Mutations in an antibody Fv against a DUF2442 protein

The target is a bacterial DUF2442 domain-containing protein: MEFLPSVIRAEYRGGYRLHLTFNDNSQGTVDFARWFNGPIFEPLKDQGYFRRFFLEGGTVSWPNGADIAPETLYEHATSGQPA

The starting Fv, numbered sequentially along each chain, is: VH: DVQLQESGPSLVKPSQTLSLTCSVTGDSITNREWSWIRKFPGNRLEYMGYVNYVGDSGYNPSLKSRISITRDTSKNQYYLDLNSVTTEDTATYYCANLRYGYWGQGTLVTVSA VL: DIVLTQSPATLSVTPGNSVSLSCRASQSVGRNLHWYQQKSHESPRLLIKFASELESGIPSRFSGSGSGTDFTLSINSVETEDFGMYFCQQPGSRLDTFGGGTKLEIK

Predicted structure:
């Protein structure tokens, strides 16, 4: 049976880093700056805007519709240090 | 279902502080970004500001020296304070979550001597 | 700040006819543009998000199109319940803004 990771908690850790907790209770800190490519992610380079994140659809989202696939977050959170 | 309700005075004198409360039921306010919007006579909407998931607030630059938006997570409420009001602040005030389209019913605040 | 300009300011229509409402942004917002309806004595109601995504529970006669700076809300075969104000809104990188609104009224 395929596991579908889902973010259930996110805490800001400075810069562009969030500490994420997933539905299997695994945790990890992820640096989101690695994904700041393209127009939808440009506003996130402003740390004030980055801090406007919230949880939606099992992942981290921003008011402009930016998000990262929950599976991608899970891989980075559980495979060691955020890149 | 998520519900929002504004409460506070309907009449405020010029130079005073307008203070409103938004009570949220059906969801925790710590999980979302919550906003205040006002509608002037003549049907113009103005976004006033927010308090977000981490507890940060952001404000419309036109109001920045007069506005404060805060929350009390234990009461599941968030607040608007607008200082030094004038008759131009007469409007219907809404609390809202714009992402999901949740709005309170609105409360008319009249600023009059 | 991003200015949203809506036109026309008022649109008179006979029920059964179709209409289009315009919203123009002062700089590109991509597809990050939402549409609200507000009837008299009611709170705003979200119709369309991200330019073209119909909100759950909204009749299919409503649709949205556009990207960048030019956006359109279309109502196919207007019904009497559709009369009221329509606003576009963008959840921008600095601050959210609303358009000035279009009043849809019976002809």
């Amino acid at each position: 049976m395929e596991f579908l990771p889902s973010v259930i908690r996110a805490e800001y850790r400075g810069g562009y880093r969030l500490h994420l907790t997933f539905n299997d209770n695994s945790q990890g800190t992820v640096d989101f700056a690695r994904w700041f490519n393209g127009p939808i992610f440009e506003p996130l380079k402003d740390q004030g805007y980055f801090r406007r994140f919230f949880l939606e659809g099992g992942t981290v989202s921003w008011p402009n519709g930016a998000d990262i696939a929950p599976e991608t977050l899970y891989e980075h959170a559980t495979s060691g240090q955020p890149a | 279902d998520v519900q929002l309700q504004e409460s506070g005075p309907s009449l405020v004198k010029p130079s005073q502080t307008l203070s409103l409360t938004c009570s949220v039921t059906g969801d925790s306010i710590t999980n979302r970004e919550w906003s205040w919007i006002r509608k002037f006579p003549g049907n113009r909407l103005e976004y006033m500001g927010y308090v977000n998931y981490v507890g940060d607030s952001g404000y419309n630059p036109s109001l920045k020296s007069r506005i404060s938006i805060t929350r009390d997570t234990s009461k599941n409420q968030y607040y608007l304070d607008l200082n030094s009001v004038t008759t131009e602040d007469t409007a219907t005030y809404y609390c809202a979550n714009l992402r999901y389209g949740y709005w309170g019913q609105g409360t008319l605040v009249t600023v009059s001597a | 700040d991003i200015v949203l300009t809506q036109s026309p300011a008022t649109l008179s229509v006979t029920p059964g006819n179709s209409v289009s409402l315009s919203c123009r942004a002062s700089q590109s917002v991509g597809r990050n543009l939402h549409w609200y309806q507000q009837k008299s004595h009611e709170s705003p109601r979200l119709l369309i998000k991200f330019a073209s995504e119909l909100e759950s529970g909204i009749p299919s006669r409503f649709s949205g199109s556009g990207s960048g700076t030019d956006f359109t809300l279309s109502i196919n075969s207007v019904e009497t319940e559709d009369f009221g104000m329509y606003f576009c809104q963008q959840p921008g990188s600095r601050l959210d803004t609303f358009g000035g609104g279009t009043k849809l009224e019976i002809k």

All structures and effects here are computed predictions, and real binding may differ.

The first design carries heavy-chain Y50P, replacing a tyrosine that rests against target Arg52. Predicted binding is about the same, so the starting Fv remains the template. Proline hardly reaches Arg52. Polar contacts appear elsewhere, including a salt bridge from heavy-chain Arg32 to target Glu56, and may offset lost light-chain packing.

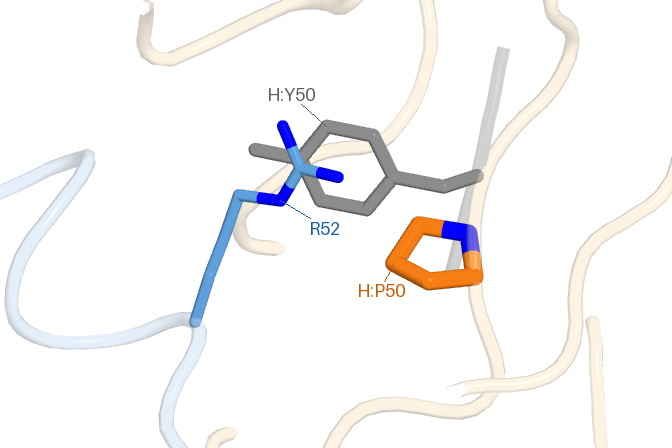
Heavy-chain Y50P beside target Arg52, with the old side chain gray, the new one orange and the target blue. In every panel, a dashed line is a polar contact in that particular model; a bond that most other predictions lack is treated as absent in the text.

Light-chain F50Y adds a hydroxyl to a ring lying against target Gly65. The calculation shows no real preference, and phenylalanine stays. Tyrosine only grazes Gly65, and its hydroxyl apparently finds no partner.

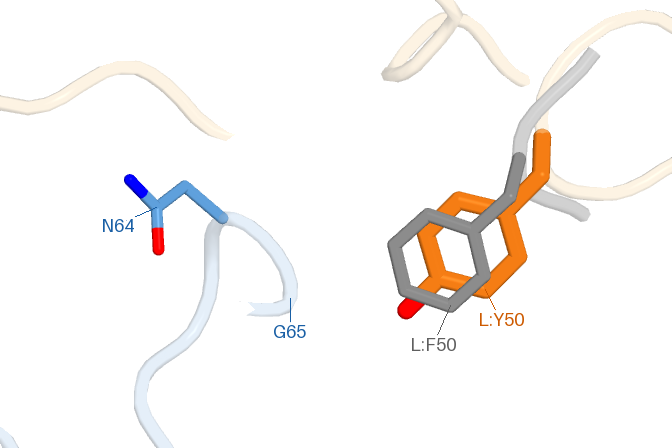
Light-chain F50Y with target Asn64 and Gly65.

Light-chain G92Y/R94S changes a glycine that skims target Tyr49 and Arg52, and an arginine that skims Arg52. This design is predicted to bind more tightly and becomes the template. Tyr92 packs against target Pro43, and the light-chain backbone now hydrogen-bonds to target Tyr49 from positions 91 and 92 and to target Arg52 from Ser94. Replacing a flexible glycine may steady the loop, and removing a positive charge near Arg52 may ease repulsion, but the contributions cannot be separated.

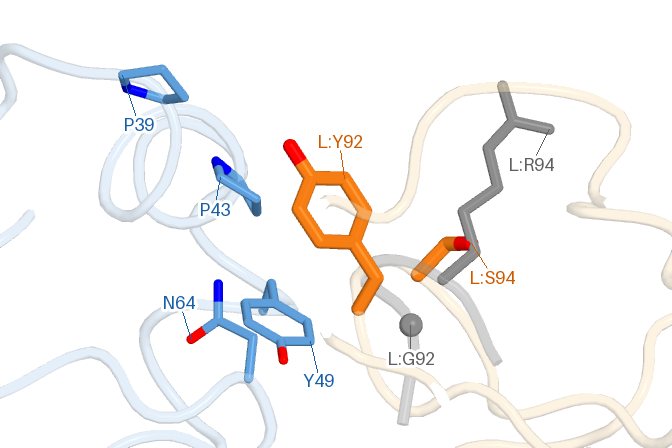
Light-chain G92Y/R94S with target Pro39, Pro43, Tyr49 and Asn64.

Heavy-chain D56E lengthens an acid that forms a salt bridge with target Arg51. The mutation is predicted to diminish binding and is dropped. The bridge survives, but light-chain Tyr92 loses its backbone bond to target Tyr49, and light-chain Ser93 leaves target Pro43. The extra length may shift how this template docks.

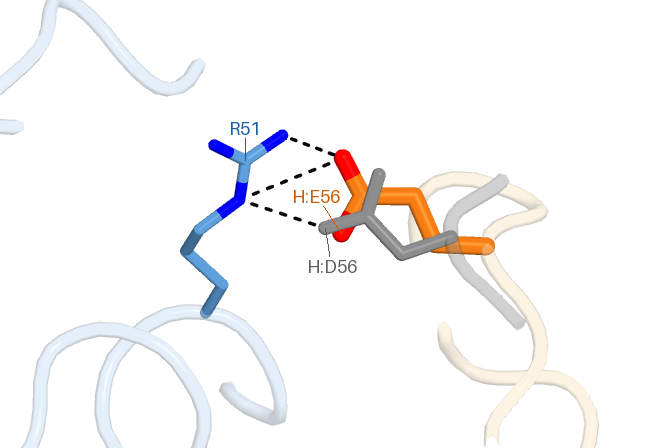
Heavy-chain D56E with target Arg51.

Next, heavy-chain R99N is paired with light-chain N32Y. Arg99 lies against target Phe54, forms a salt bridge with Glu56 and hydrogen-bonds to the Pro63 backbone, while Asn32 touches target Asn64. The calculation strongly disfavors the pair, and the template stands. Neither new residue can be placed reliably, so lost arginine contacts and crowding by tyrosine are only possible causes.

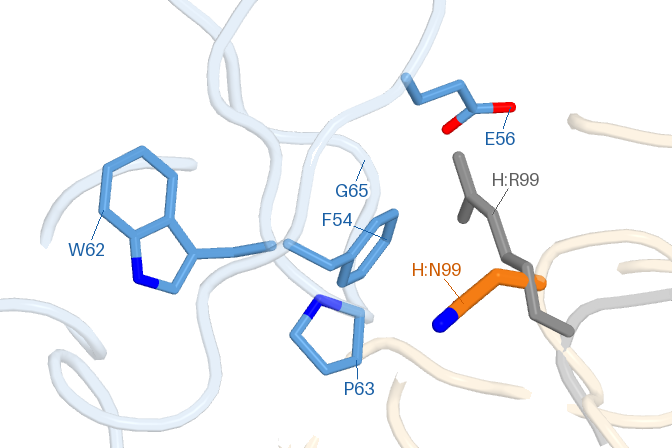
Heavy-chain R99N with target Phe54, Glu56 and Pro63.

Heavy-chain Y100N with light-chain S94E alters a tyrosine hydrogen-bonded to target Glu56 and a serine whose backbone bonds to target Arg52. The design is predicted to bind more weakly and is set aside. Asn100 scarcely reaches Glu56. Glu94 keeps the backbone bond but brings negative charge near target Asp46, and light-chain Tyr92 and Ser93 lose their respective contacts with target Tyr49 and Pro43. Either mutation could be responsible.

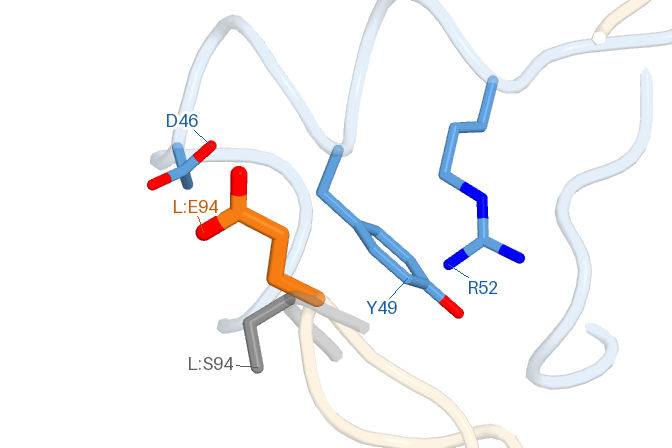
Light-chain S94E with target Asp46, Tyr49 and Arg52.

Heavy-chain R99S changes only the arginine that engages target Phe54, Glu56 and Pro63. It is predicted to diminish binding, so Arg99 stays. Serine merely brushes Phe54 and Pro63, the salt bridge disappears, and the same light-chain contacts are lost. This site probably needs both reach and positive charge.

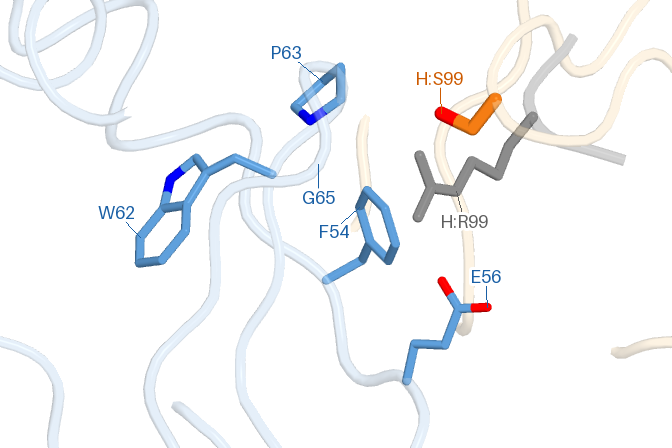
Heavy-chain R99S with target Phe54, Glu56 and Pro63.

Heavy-chain D56E and light-chain S94E now come together, at the salt bridge to target Arg51 and the backbone bond to target Arg52. The design is predicted to bind much more weakly and is discarded. Both interactions persist, but light-chain Tyr92 and Ser93 lose contacts as before, and Glu94 touches target Gly48 close to Asp46. The penalty exceeds that of D56E alone, suggesting that repulsion adds a cost in this template.

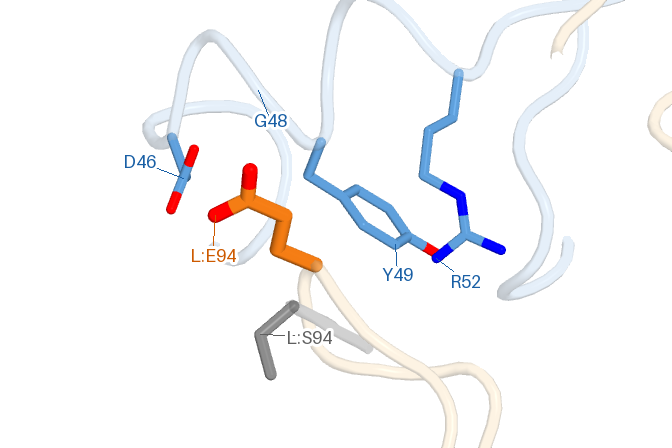
Light-chain S94E with target Asp46, Gly48 and Arg52.

Heavy-chain N31S with light-chain P91S replaces an asparagine grazing target Phe54 and a proline that rests on target Pro63 and bonds through its backbone to target Tyr49. The pair is disfavored by the calculation and is not kept. Ser31 makes no lasting contact, and Ser91 holds Tyr49 but leaves Pro63. Light-chain Tyr92 and Ser93 lose contacts again, so a looser loop is plausible, though neither mutation is isolated.

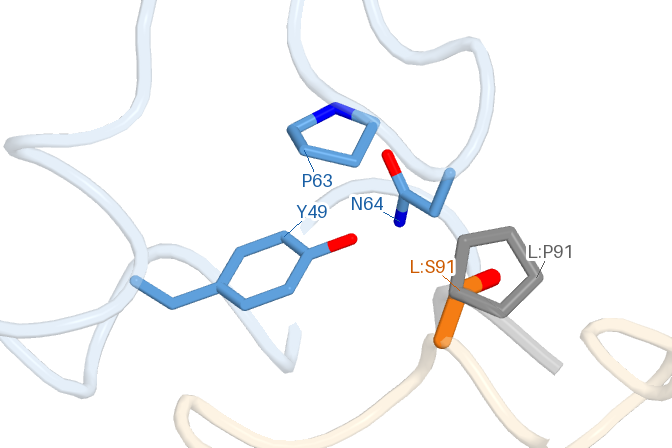
Light-chain P91S with target Tyr49, Pro63 and Asn64.

Heavy-chain Y50L and light-chain N32D change residues packed against target Arg52 and Asn64, respectively. Together they are predicted to diminish binding, leaving the template as it is. Both replacements keep that packing, though light-chain Ser93 leaves target Pro43. The contacts offer no clear explanation.

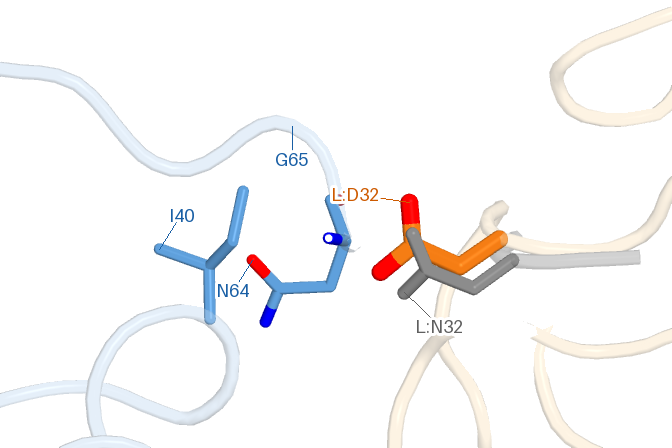
Light-chain N32D with target Ile40, Asn64 and Gly65.

Heavy-chain N52S/S57A replaces an asparagine hydrogen-bonded to the backbone of target Arg51 and a serine with no consistent target contact. The calculation favors this design, and both mutations join the template. Ser52 gives up the bond and only brushes target Arg51 and Arg52, while Ala57 remains unengaged. The contacts do not explain the gain.

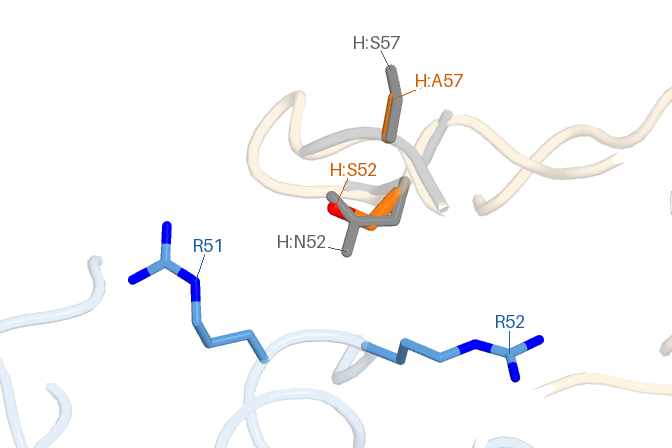
Heavy-chain N52S/S57A with target Arg51 and Arg52.

Light-chain N32A trims the side chain touching target Asn64. The design is predicted to bind much more tightly and becomes the template. Alanine still packs against Asn64, and heavy-chain Arg99 gains a hydrogen bond to the backbone of target Trp62. A small nonpolar group may let the surfaces settle together without burying a polar one, consistent with the earlier tyrosine and aspartate designs.

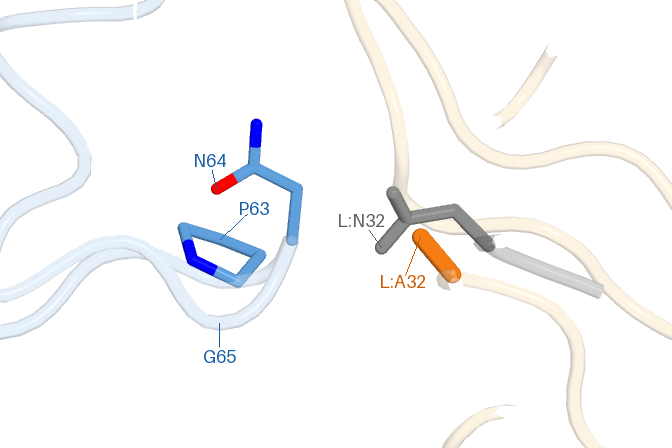
Light-chain N32A with target Pro63, Asn64 and Gly65.

Light-chain P91S/S94E revisits the proline contacting target Tyr49 and Pro63 and the serine bonded to target Arg52. Predicted binding hardly changes, so the template is retained. Those contacts remain, and Ser91 adds hydrogen bonds to the backbones of target Pro63 and Asn64, while heavy-chain Asp56 loses packing against target Arg51. Glu94 shows no close approach to target Asp46 here, which may be why it is tolerated.

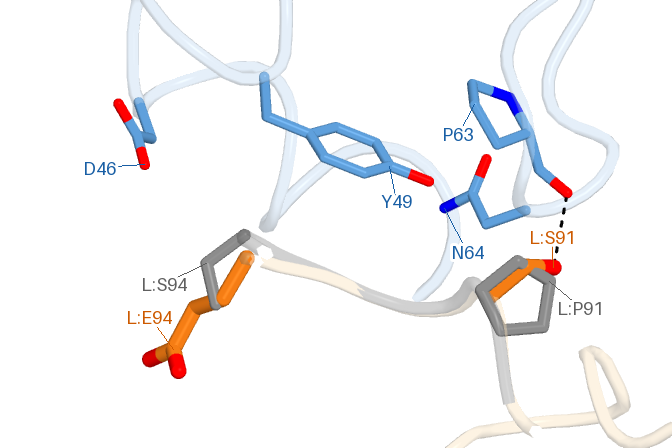
Light-chain P91S/S94E with target Asp46, Tyr49, Pro63 and Asn64.

Heavy-chain E33D with light-chain P91N shortens an acid paired with target Arg52 and replaces the proline on target Pro63. The calculation disfavors the combination, and it is dropped. Asp33 keeps the salt bridge, and Asn91 keeps the proline's contacts while adding a bond to the Pro63 backbone. The contacts leave the loss unexplained.

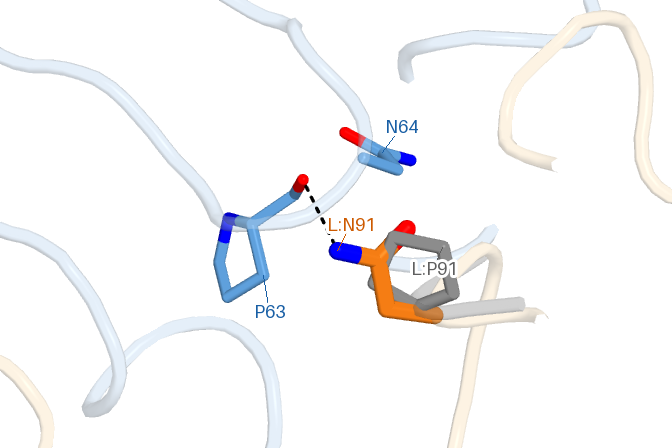
Light-chain P91N with target Pro63 and Asn64.

Heavy-chain Y100L comes with light-chain Y92S. Tyr100 hydrogen-bonds to target Glu56, while Tyr92 rests on target Pro43 and bonds to Pro39, Tyr49 and Asn64. The design is predicted to bind more weakly, so both tyrosines stay. The replacements make only glancing contacts, and the backbone bond to target Arg52 moves from light-chain Ser94 to Ser93. Losing either tyrosine could account for the result.

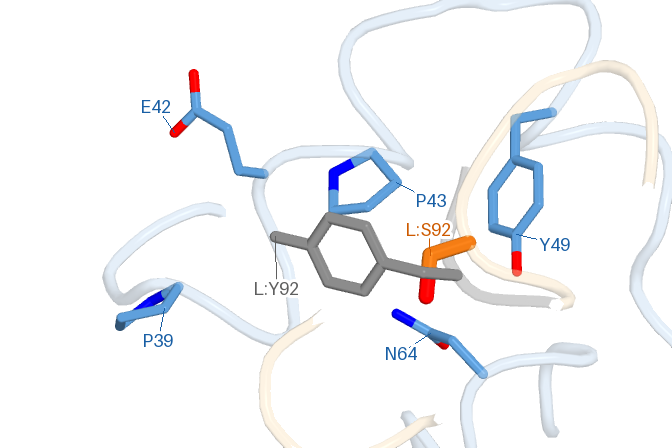
Light-chain Y92S with target Pro39, Pro43, Tyr49 and Asn64.

Heavy-chain D56E with light-chain P91S changes the acid paired with target Arg51 and the proline on target Pro63. The calculation rates this about level with the template, which is kept. Glu56 of the heavy chain retains the salt bridge without the packing. Ser91 bonds to the backbones of target Pro63 and Asn64, while light-chain Tyr92 loses its bond to Asn64. Gains and losses may cancel.

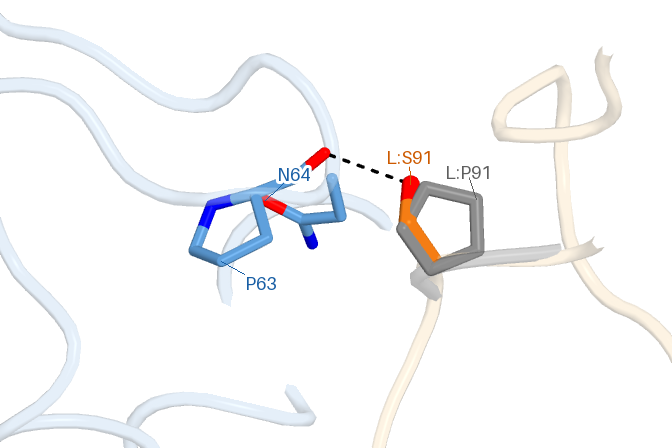
Light-chain P91S with target Pro63 and Asn64.

Heavy-chain S52D/Y53F alters a serine skimming target Arg51 and Arg52 and a tyrosine lying across target Phe53, Phe54 and Leu55. The pair is predicted to diminish binding sharply and is rejected. Asp52 forms no salt bridge, and the new ring touches only target Phe53. Heavy-chain Val54 leaves that residue, and heavy-chain Arg99 loses its bond to target Trp62. The added charge or the missing hydroxyl may displace the loop.

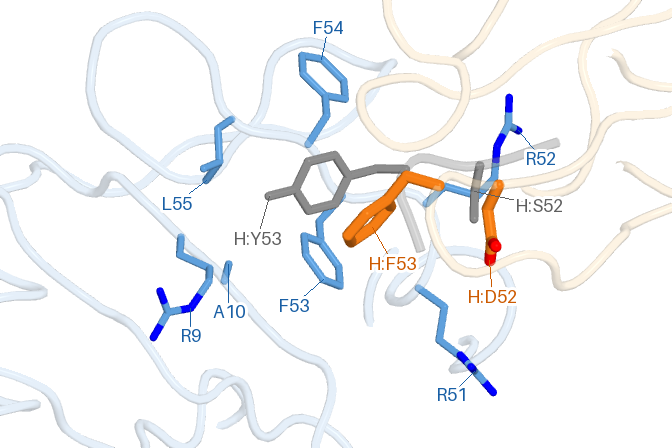
Heavy-chain S52D/Y53F with target Arg51, Arg52, Phe53, Phe54 and Leu55.

The best design combines heavy-chain N52S/S57A with light-chain N32A/G92Y/R94S and is predicted to bind much more tightly than the start: VH: DVQLQESGPSLVKPSQTLSLTCSVTGDSITNREWSWIRKFPGNRLEYMGYVSYVGDAGYNPSLKSRISITRDTSKNQYYLDLNSVTTEDTATYYCANLRYGYWGQGTLVTVSA VL: DIVLTQSPATLSVTPGNSVSLSCRASQSVGRALHWYQQKSHESPRLLIKFASELESGIPSRFSGSGSGTDFTLSINSVETEDFGMYFCQQPYSSLDTFGGGTKLEIK

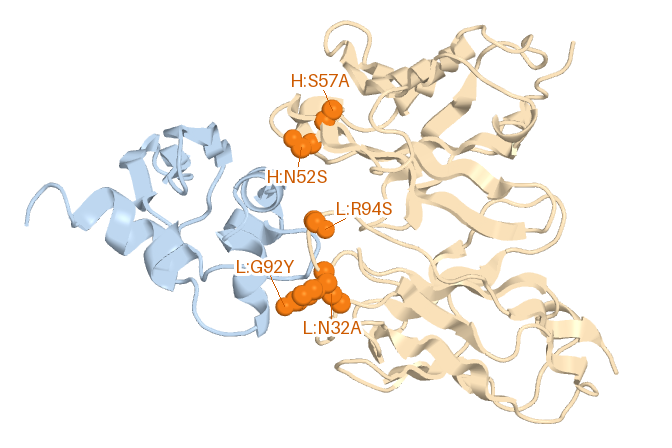
The final complex, with the target pale blue, the binder pale orange and mutated side chains as orange spheres.

Against this target, the predictions favor matched charges: heavy-chain Glu33 and light-chain Asp96 for target Arg52, heavy-chain Asp56 for target Arg51, and the long heavy-chain Arg99 for target Glu56, supported by a hydrogen bond from heavy-chain Tyr100. They favor tyrosines at heavy-chain 53, across the target strand from Phe53 to Leu55, and at light-chain 92, against the target helix at Pro43. Small neutral residues suit light-chain 94 and especially light-chain 32, where alanine faces target Asn64.

The predictions argue against shortening heavy-chain Arg99 and, less certainly because the mutations come in pairs, against replacing those tyrosines, adding bulk or charge at light-chain 32, or placing an acid at heavy-chain 52. Glutamate at heavy-chain 56 or light-chain 94 is at best tolerated, and designs that trade light-chain Pro91 for extra hydrogen bonds bring no predicted gain.